# Reading a minibinder interface, one round at a time

The target is an importin N-terminal domain-containing protein from Lactuca, possibly just one domain of it.

Target sequence: MEGGTCLGLVARTVGNDIVPLVMPFIEENITKPDWRQREGATYAFGSILEGPSPNQLTPLVNVALNFMLTALTKDPSNHVKDTTTWTLGSQIRYPIW

The starting design is a 76-residue minibinder with three helices: QNWRPKIREFFALYYRVDRKTDSESIKDRAEAILLESVKRVQRINASGLSEKEIERRAEAVFARGAKRFRAILAAL

Here is the predicted structure of the unmutated complex.
């Protein structure tokens, strides 16, 4: 693909409004026992990061960083680790940390 | 300078180490490099330096970490 996700395109289009639309899904699913739900939540988080302003993103990323580092080091699923690697390495602009 | 690929490489190399070994001592060493590097970048981001200087210093941290991960991988 040309380097974007469908959710990412929506996020770029709607900007800050993507946060209340998607964050409830992320929060519900990021701790589920089924890896597919945790991976989906991580993928959704990574996908929306180009939409909101830095001011909206900074507190979200600061909270999510702990979850992502824990997933990268401790999650039993390599699918979740792979998606977390993508989020951390490609989707978060590091000055926002 | 294109610093985004260096961030991507750093995390990808950590993941490769984690996946390629069952050794807890090697996994612990890689985790230490990962967490030390992220904490250092967080301190740089909070430093009050210019955005350009923050980016330069953070890139260097990720590049040094990537070199350490490559050394671990070469030894496996």
């Amino acid at each position: 693909m040309e380097g974007g996700t469908c959710l990412g395109l929506v996020a770029r289009t709607v900007g800050n409004d993507i946060v209340p639309l998607v964050m409830p899904f992320i929060e519900e699913n990021i701790t589920k026992p089924d890896w597919r739900q945790r991976e989906g939540a991580t993928y959704a988080f990574g996908s929306i990061l180009e939409g909101p302003s830095p001011n909206q993103l900074t507190p979200l990323v600061n909270v999510a960083l702990n979850f992502m580092l824990t997933a990268l080091t401790k999650d039993p699923s390599n699918h979740v680790k792979d998606t977390t690697t993508w989020t951390l390495g490609s989707q978060i602009r590091y000055p926002i940390w | 300078q294109n610093w985004r690929p260096k961030i991507r490489e750093f995390f990808a190399l950590y993941y490769r180490v984690d996946r390629k070994t069952d050794s807890e001592s090697i996994k612990d060493r890689a985790e230490a490099i990962l967490l030390e590097s992220v904490k250092r970048v967080q301190r740089i981001n909070a430093s009050g330096l210019s955005e350009k200087e923050i980016e330069r210093r953070a890139e260097a941290v990720f590049a040094r970490g990537a070199k350490r991960f490559r050394a671990i991988l070469a030894a496996l």

The target's site has a helical part, including nonpolar L69, L72 and L88 and charged K74, K81 and D82, followed by a loop from Q91 to W97. All structures and binding effects here are computed estimates, untested by experiment. Each round makes replacements in the current lead, the best binder design so far, and compares the result with it.

## Round 1

Is the variant with R4T, N45V and E55W a poorer binder than the current lead?

Prediction: No, it is expected to be about equivalent, so the starting design stays.

In helix 1, T4 gives up R4's hydrogen bond to the target's S90 backbone. In helix 2, V45 still meets target W97. In helix 3, W55 loses E55's contacts with target Y94, which binder E51 now touches. The lost contacts may be dispensable, or the changes may offset each other.

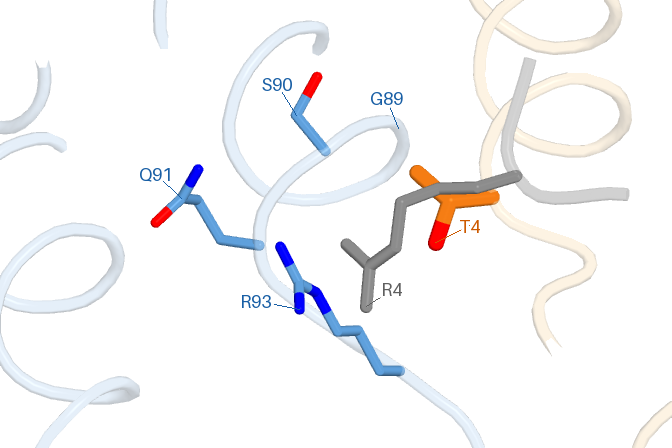
R4T near target G89, S90 and R93, with the old side chain gray, the new one orange and target residues blue. Throughout, dashed lines are the polar contacts of just the one model drawn; the text counts only contacts that most of the models share.

## Round 2

Where does N45F stand relative to the current lead?

Prediction: Far behind it in modelled binding.

F45 still touches target W97, but the binder shifts, separating its W3 from target Y94 and its F11 from target W97. The smaller valine was tolerated alongside other replacements, so the ring may be too bulky here.

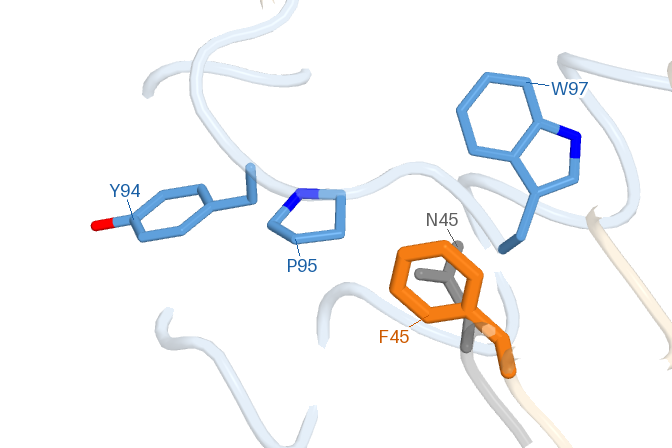
N45F with target Y94, P95 and W97.

## Round 3

What happens to binding when the binder carries Y14L?

Prediction: Binding probably deteriorates sharply.

Y14, in helix 1, rests against target L72. With leucine there, the binder has no reliably modelled placement. Leucine is hydrophobic too, so the reach or flat face of the tyrosine ring may be what matters.

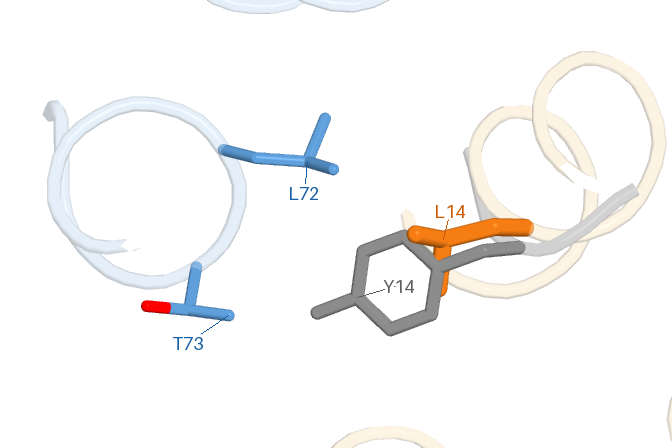
Y14L, laid onto the earlier design's pose, with target L72 and T73.

## Round 4

Would dropping E55L from the panel mean missing a better binder?

Prediction: No, it is expected to bind about the same, and the current lead stays.

L55 keeps the contact with target Y94 but loses the hydrogen bond that E55's backbone made to it. As in round 1, that bond appears dispensable.

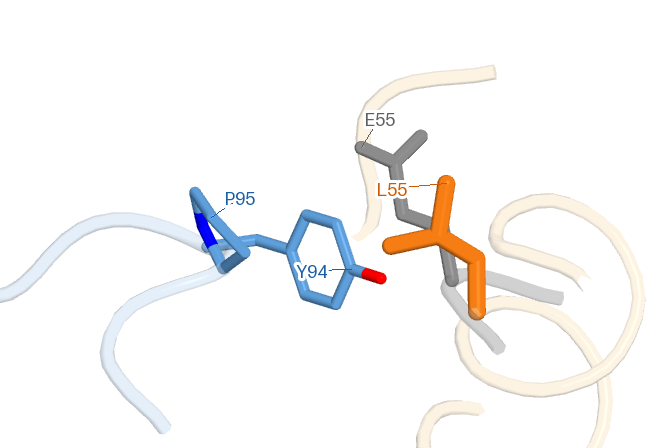
E55L with target Y94 and P95.

## Round 5

Does I7R help or hurt?

Prediction: It helps modelled binding, and this variant becomes the current lead.

I7, in helix 1, simply lies against target Y94. R7 hydrogen-bonds to the backbone of target L88, G89, I92 and Y94 and nestles against G89 and I92. Binder R4 also engages target R93. Arginine's long, donor-rich side chain probably suits the backbone oxygens exposed where the target's helix gives way to a loop.

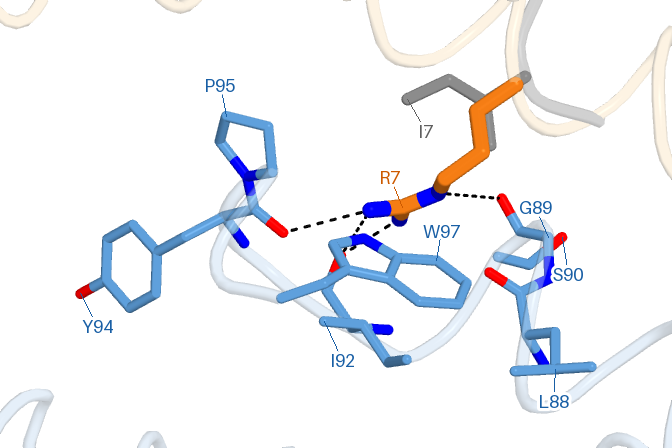
I7R with target L88, G89, I92 and Y94.

## Round 6

Is the variant with R8Y, D18L and R19M a poorer binder than the current lead?

Prediction: Yes, it is expected to be far poorer.

In the current lead, helix 1's D18 forms a salt bridge with target K81, while R8 grazes target G89 and S90 and R19 grazes target N78. With all three charges gone, the binding arrangement becomes uncertain. Losing the bridge may contribute, but no single replacement can be blamed.

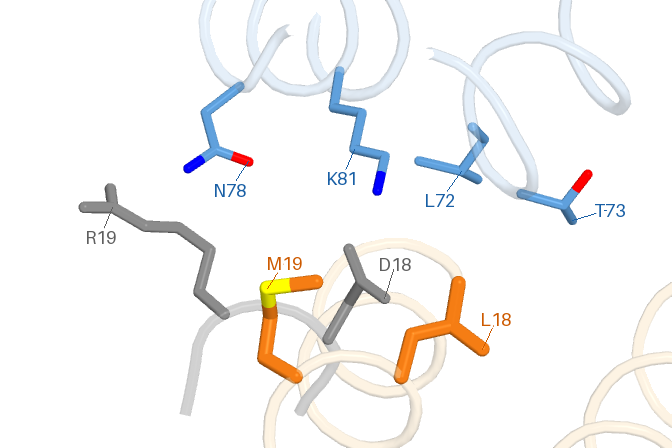
D18L and R19M with target N78 and K81.

## Round 7

Where does the variant with Y14D, L34V and E55I stand relative to the current lead?

Prediction: Far behind it in expected binding.

Binder Y14 and L34 both cover target L72, while E55 now only brushes target P95. The variant has no dependable docked position. Y14D is a plausible suspect, since it swaps a ring for a charge beside a nonpolar residue, but this round does not isolate it.

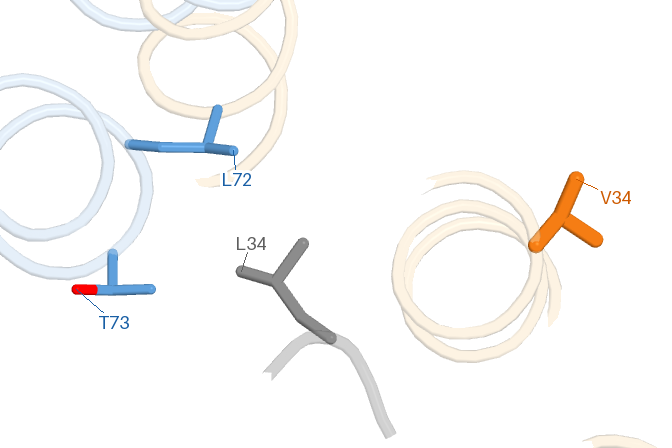
L34V, laid onto the earlier design's pose, with target L72 and T73.

## Round 8

What happens to binding when the binder carries L34V alone?

Prediction: Binding probably stays level, and the current lead is retained.

The shorter valine in helix 2 only skims target L69 and L72, while binder Y14 adds a contact with target T73. Trimming this side chain seems tolerable, which points to Y14D, E55I or the combination as the trouble in round 7.

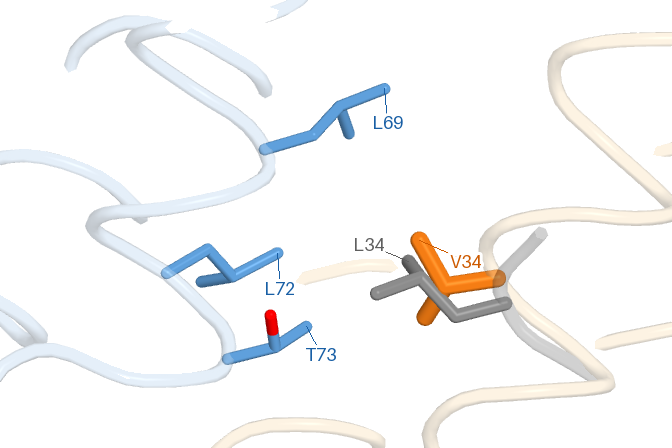
L34V with target L69, L72 and T73.

## Round 9

Would dropping L34D from the panel mean missing a better binder?

Prediction: No, its modelled binding declines steeply.

With aspartate replacing the leucine beside target L72, no trustworthy complex emerges. Valine is also short and was tolerated, so the likelier problem is burying a charge against a hydrophobic surface.

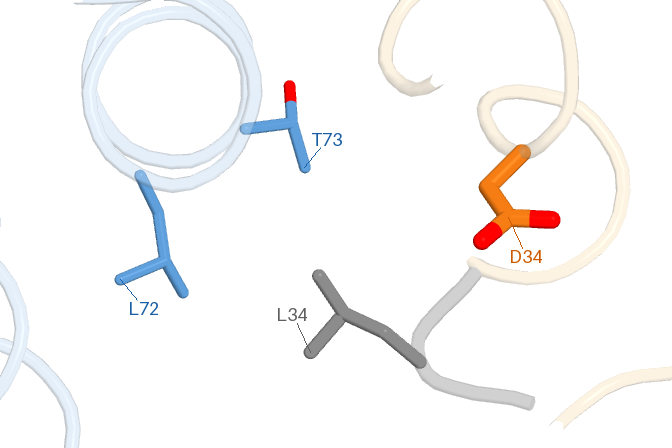
L34D, laid onto the earlier design's pose, with target L72 and T73.

## Round 10

Does R8W help or hurt?

Prediction: It hurts modelled binding.

Where R8 hardly reaches the target, W8 lies against target W86, G89 and S90 and makes a backbone-to-backbone hydrogen bond with G89. Binder R4, however, lets go of target R93. More contact at one position does not guarantee a better interface.

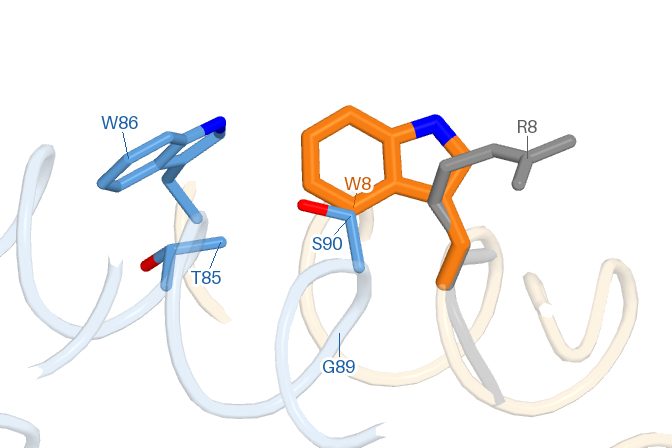
R8W with target W86, G89 and S90.

## Round 11

Is the R4M variant a poorer binder than the current lead?

Prediction: No, it is expected to be roughly equivalent, and R4 stays.

M4 trades R4's backbone hydrogen bond and packing at target R93 for contact with target P95, and binder R8 settles against target G89. The R93 link seems replaceable, so its loss alone is a doubtful explanation for round 10.

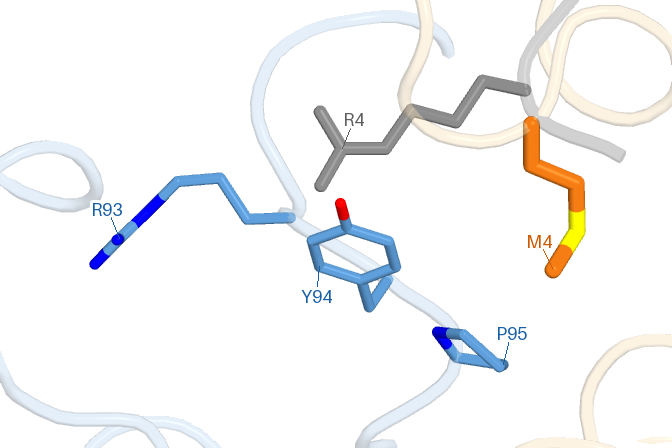
R4M with target R93, Y94 and P95.

## Round 12

Where does the variant with F11Y, Y15L and N45D stand relative to the current lead?

Prediction: Far behind it in modelled binding.

In helix 1, Y11 bonds to the target's I96 backbone but loses F11's contact with target W97. L15 touches target L72, K81 and T85, without Y15's bond to the N78 backbone. D45 meets target P95, abandoning the I96 and W97 contacts that N45 has in the current lead. Binder R7 also loses its bond to target I92. The rearrangement is too broad to pin on one replacement.

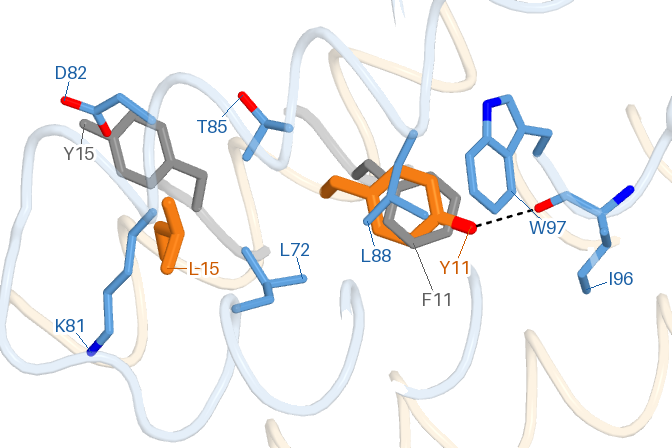
F11Y and Y15L with target L72, K81, T85, I96 and W97.

## Round 13

What happens to binding when the binder carries R4A, R7D and V41L?

Prediction: Binding probably deteriorates severely.

A4 has no lasting contact, and D7 loses R7's hydrogen bonds to the target backbone. L41, in helix 2, still meets target W97, but binder F11 leaves target L72. Although not isolated, R7D is the likeliest cause: a short, negative aspartate cannot donate hydrogen bonds to backbone oxygens.

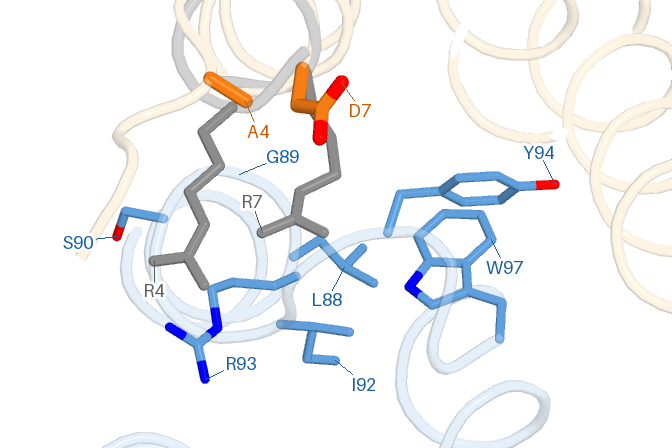
R7D and R4A with target L88, G89, I92, R93 and Y94.

## Round 14

Would dropping the variant with W3M, E31W and N45L mean missing a better binder?

Prediction: No, it is expected to bind much more weakly.

W3, early in helix 1, covers target R93, Y94 and P95, whereas M3 touches S90. W31, in helix 2, keeps target T73 but forfeits E31's salt bridge with K74. L45 retains target W97 but loses the bond to its backbone and the contact with I96. Any of these losses could contribute.

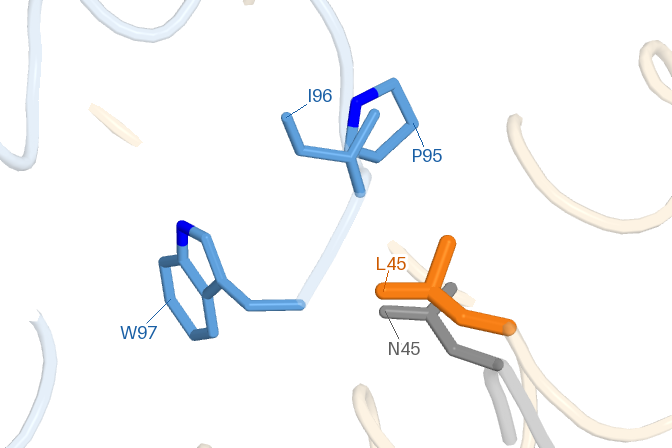
N45L with target P95, I96 and W97.

## Round 15

Does D18G help or hurt?

Prediction: It hurts modelled binding.

Glycine removes the salt bridge with target K81, and binder R4 and R7 each lose some contact with the target's loop. The charge pair probably matters, although glycine's flexibility may also loosen helix 1.

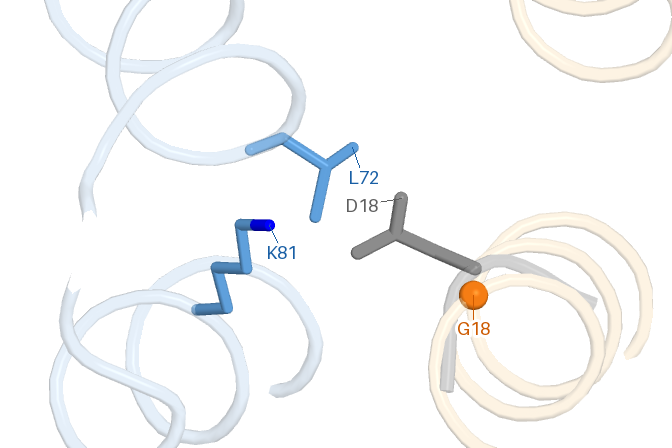
D18G with target L72 and K81.

## Round 16

Is the R8L variant a poorer binder than the current lead?

Prediction: Yes, it is expected to be much poorer.

L8 gains firmer contact with target G89, while binder R4 loses its bond to the R93 backbone. These small changes do not explain so large a decline. Still, every hydrophobic residue tried at position 8 appears in a design that fares worse.

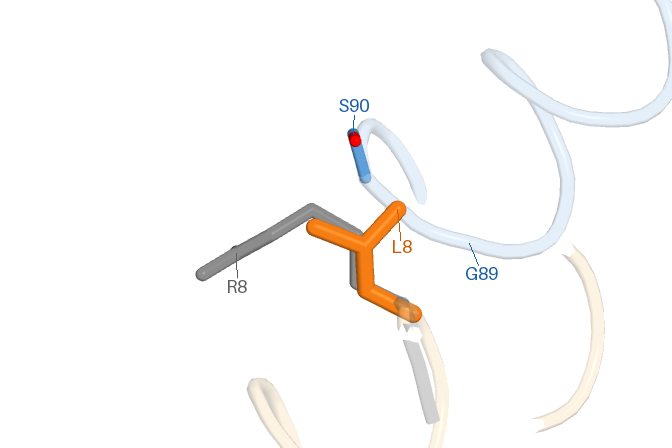
R8L with target G89 and S90.

## Round 17

Where does the variant with Q1N, Y15N and V41I stand relative to the current lead?

Prediction: Ahead in modelled binding, so all three replacements carry forward.

Binder position 1 stays clear of the target. N15 exchanges Y15's contacts for hydrogen bonds to target D82 and T85, plausibly a good match for this polar patch. The larger I41 reaches target I96 as well as W97. Binder R19 gains a salt bridge with target D82, while binder Y14 and L34 add target T73 and L69, respectively. The gain belongs to the set as a whole.

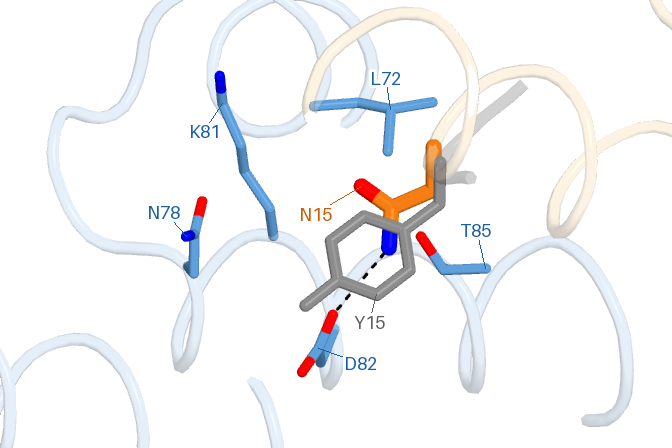
Y15N with target N78, K81, D82 and T85.

## Round 18

What happens to binding when the binder carries F11Y alone?

Prediction: Binding probably stays level, and F11 is kept.

Y11 preserves the contacts with target L72, L88 and W97 and adds a bond to the W97 backbone. Binder W3, R7 and Q42 gain contacts at target I96 or W97, but W3 leaves target Y94 and P95, and R7 loses its Y94 bond. The gains and losses may cancel.

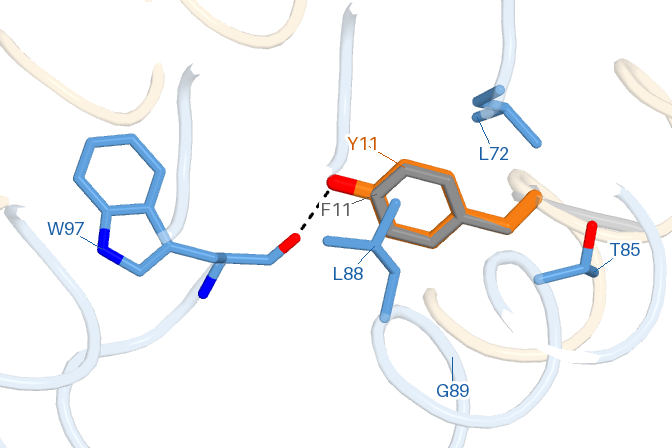
F11Y with target L72, L88 and W97.

## What this target wants

The best design comes from round 17 and carries Q1N, I7R, Y15N and V41I. Its modelled interface is confident, and it is predicted to bind far better than the start.

Final sequence: NNWRPKRREFFALYNRVDRKTDSESIKDRAEAILLESVKRIQRINASGLSEKEIERRAEAVFARGAKRFRAILAAL

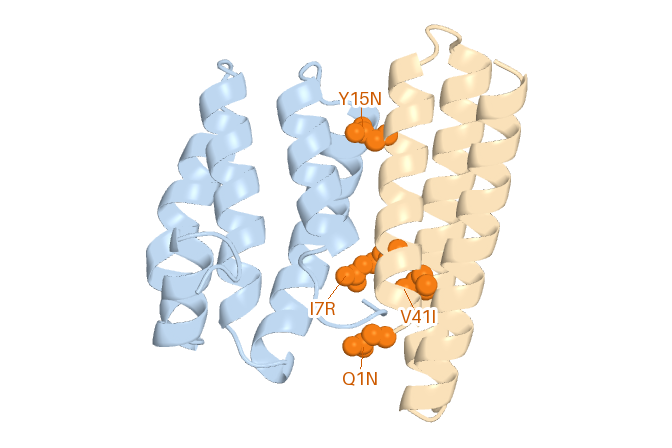
The final complex, with the target pale blue, the binder pale orange and side chains that differ from the start as orange spheres.

The predictions favor arginine at binder position 7, donating hydrogen bonds to the backbone where the target's helix ends. It is the only improvement traced to a single replacement.

They also favor a hydrophobic center: an aromatic ring at binder position 11, tyrosine at 14, and leucine or valine at 34, all near target L72. Binder V38, I41 and F62 surround target W97, and W3 covers the loop, though these are not tested individually.

At the polar edge, the predictions favor keeping binder D18 opposite target K81. With less direct evidence, they support binder N15 and R19 near target D82, and E31 opposite target K74. Binder positions 4 and 55 appear more forgiving.

The changes to avoid, on these predictions, are a hydrophobic residue at binder position 8, loss of the ring at 14, glycine at 18, a bulky ring at 45, and aspartate at 34 and probably at 7.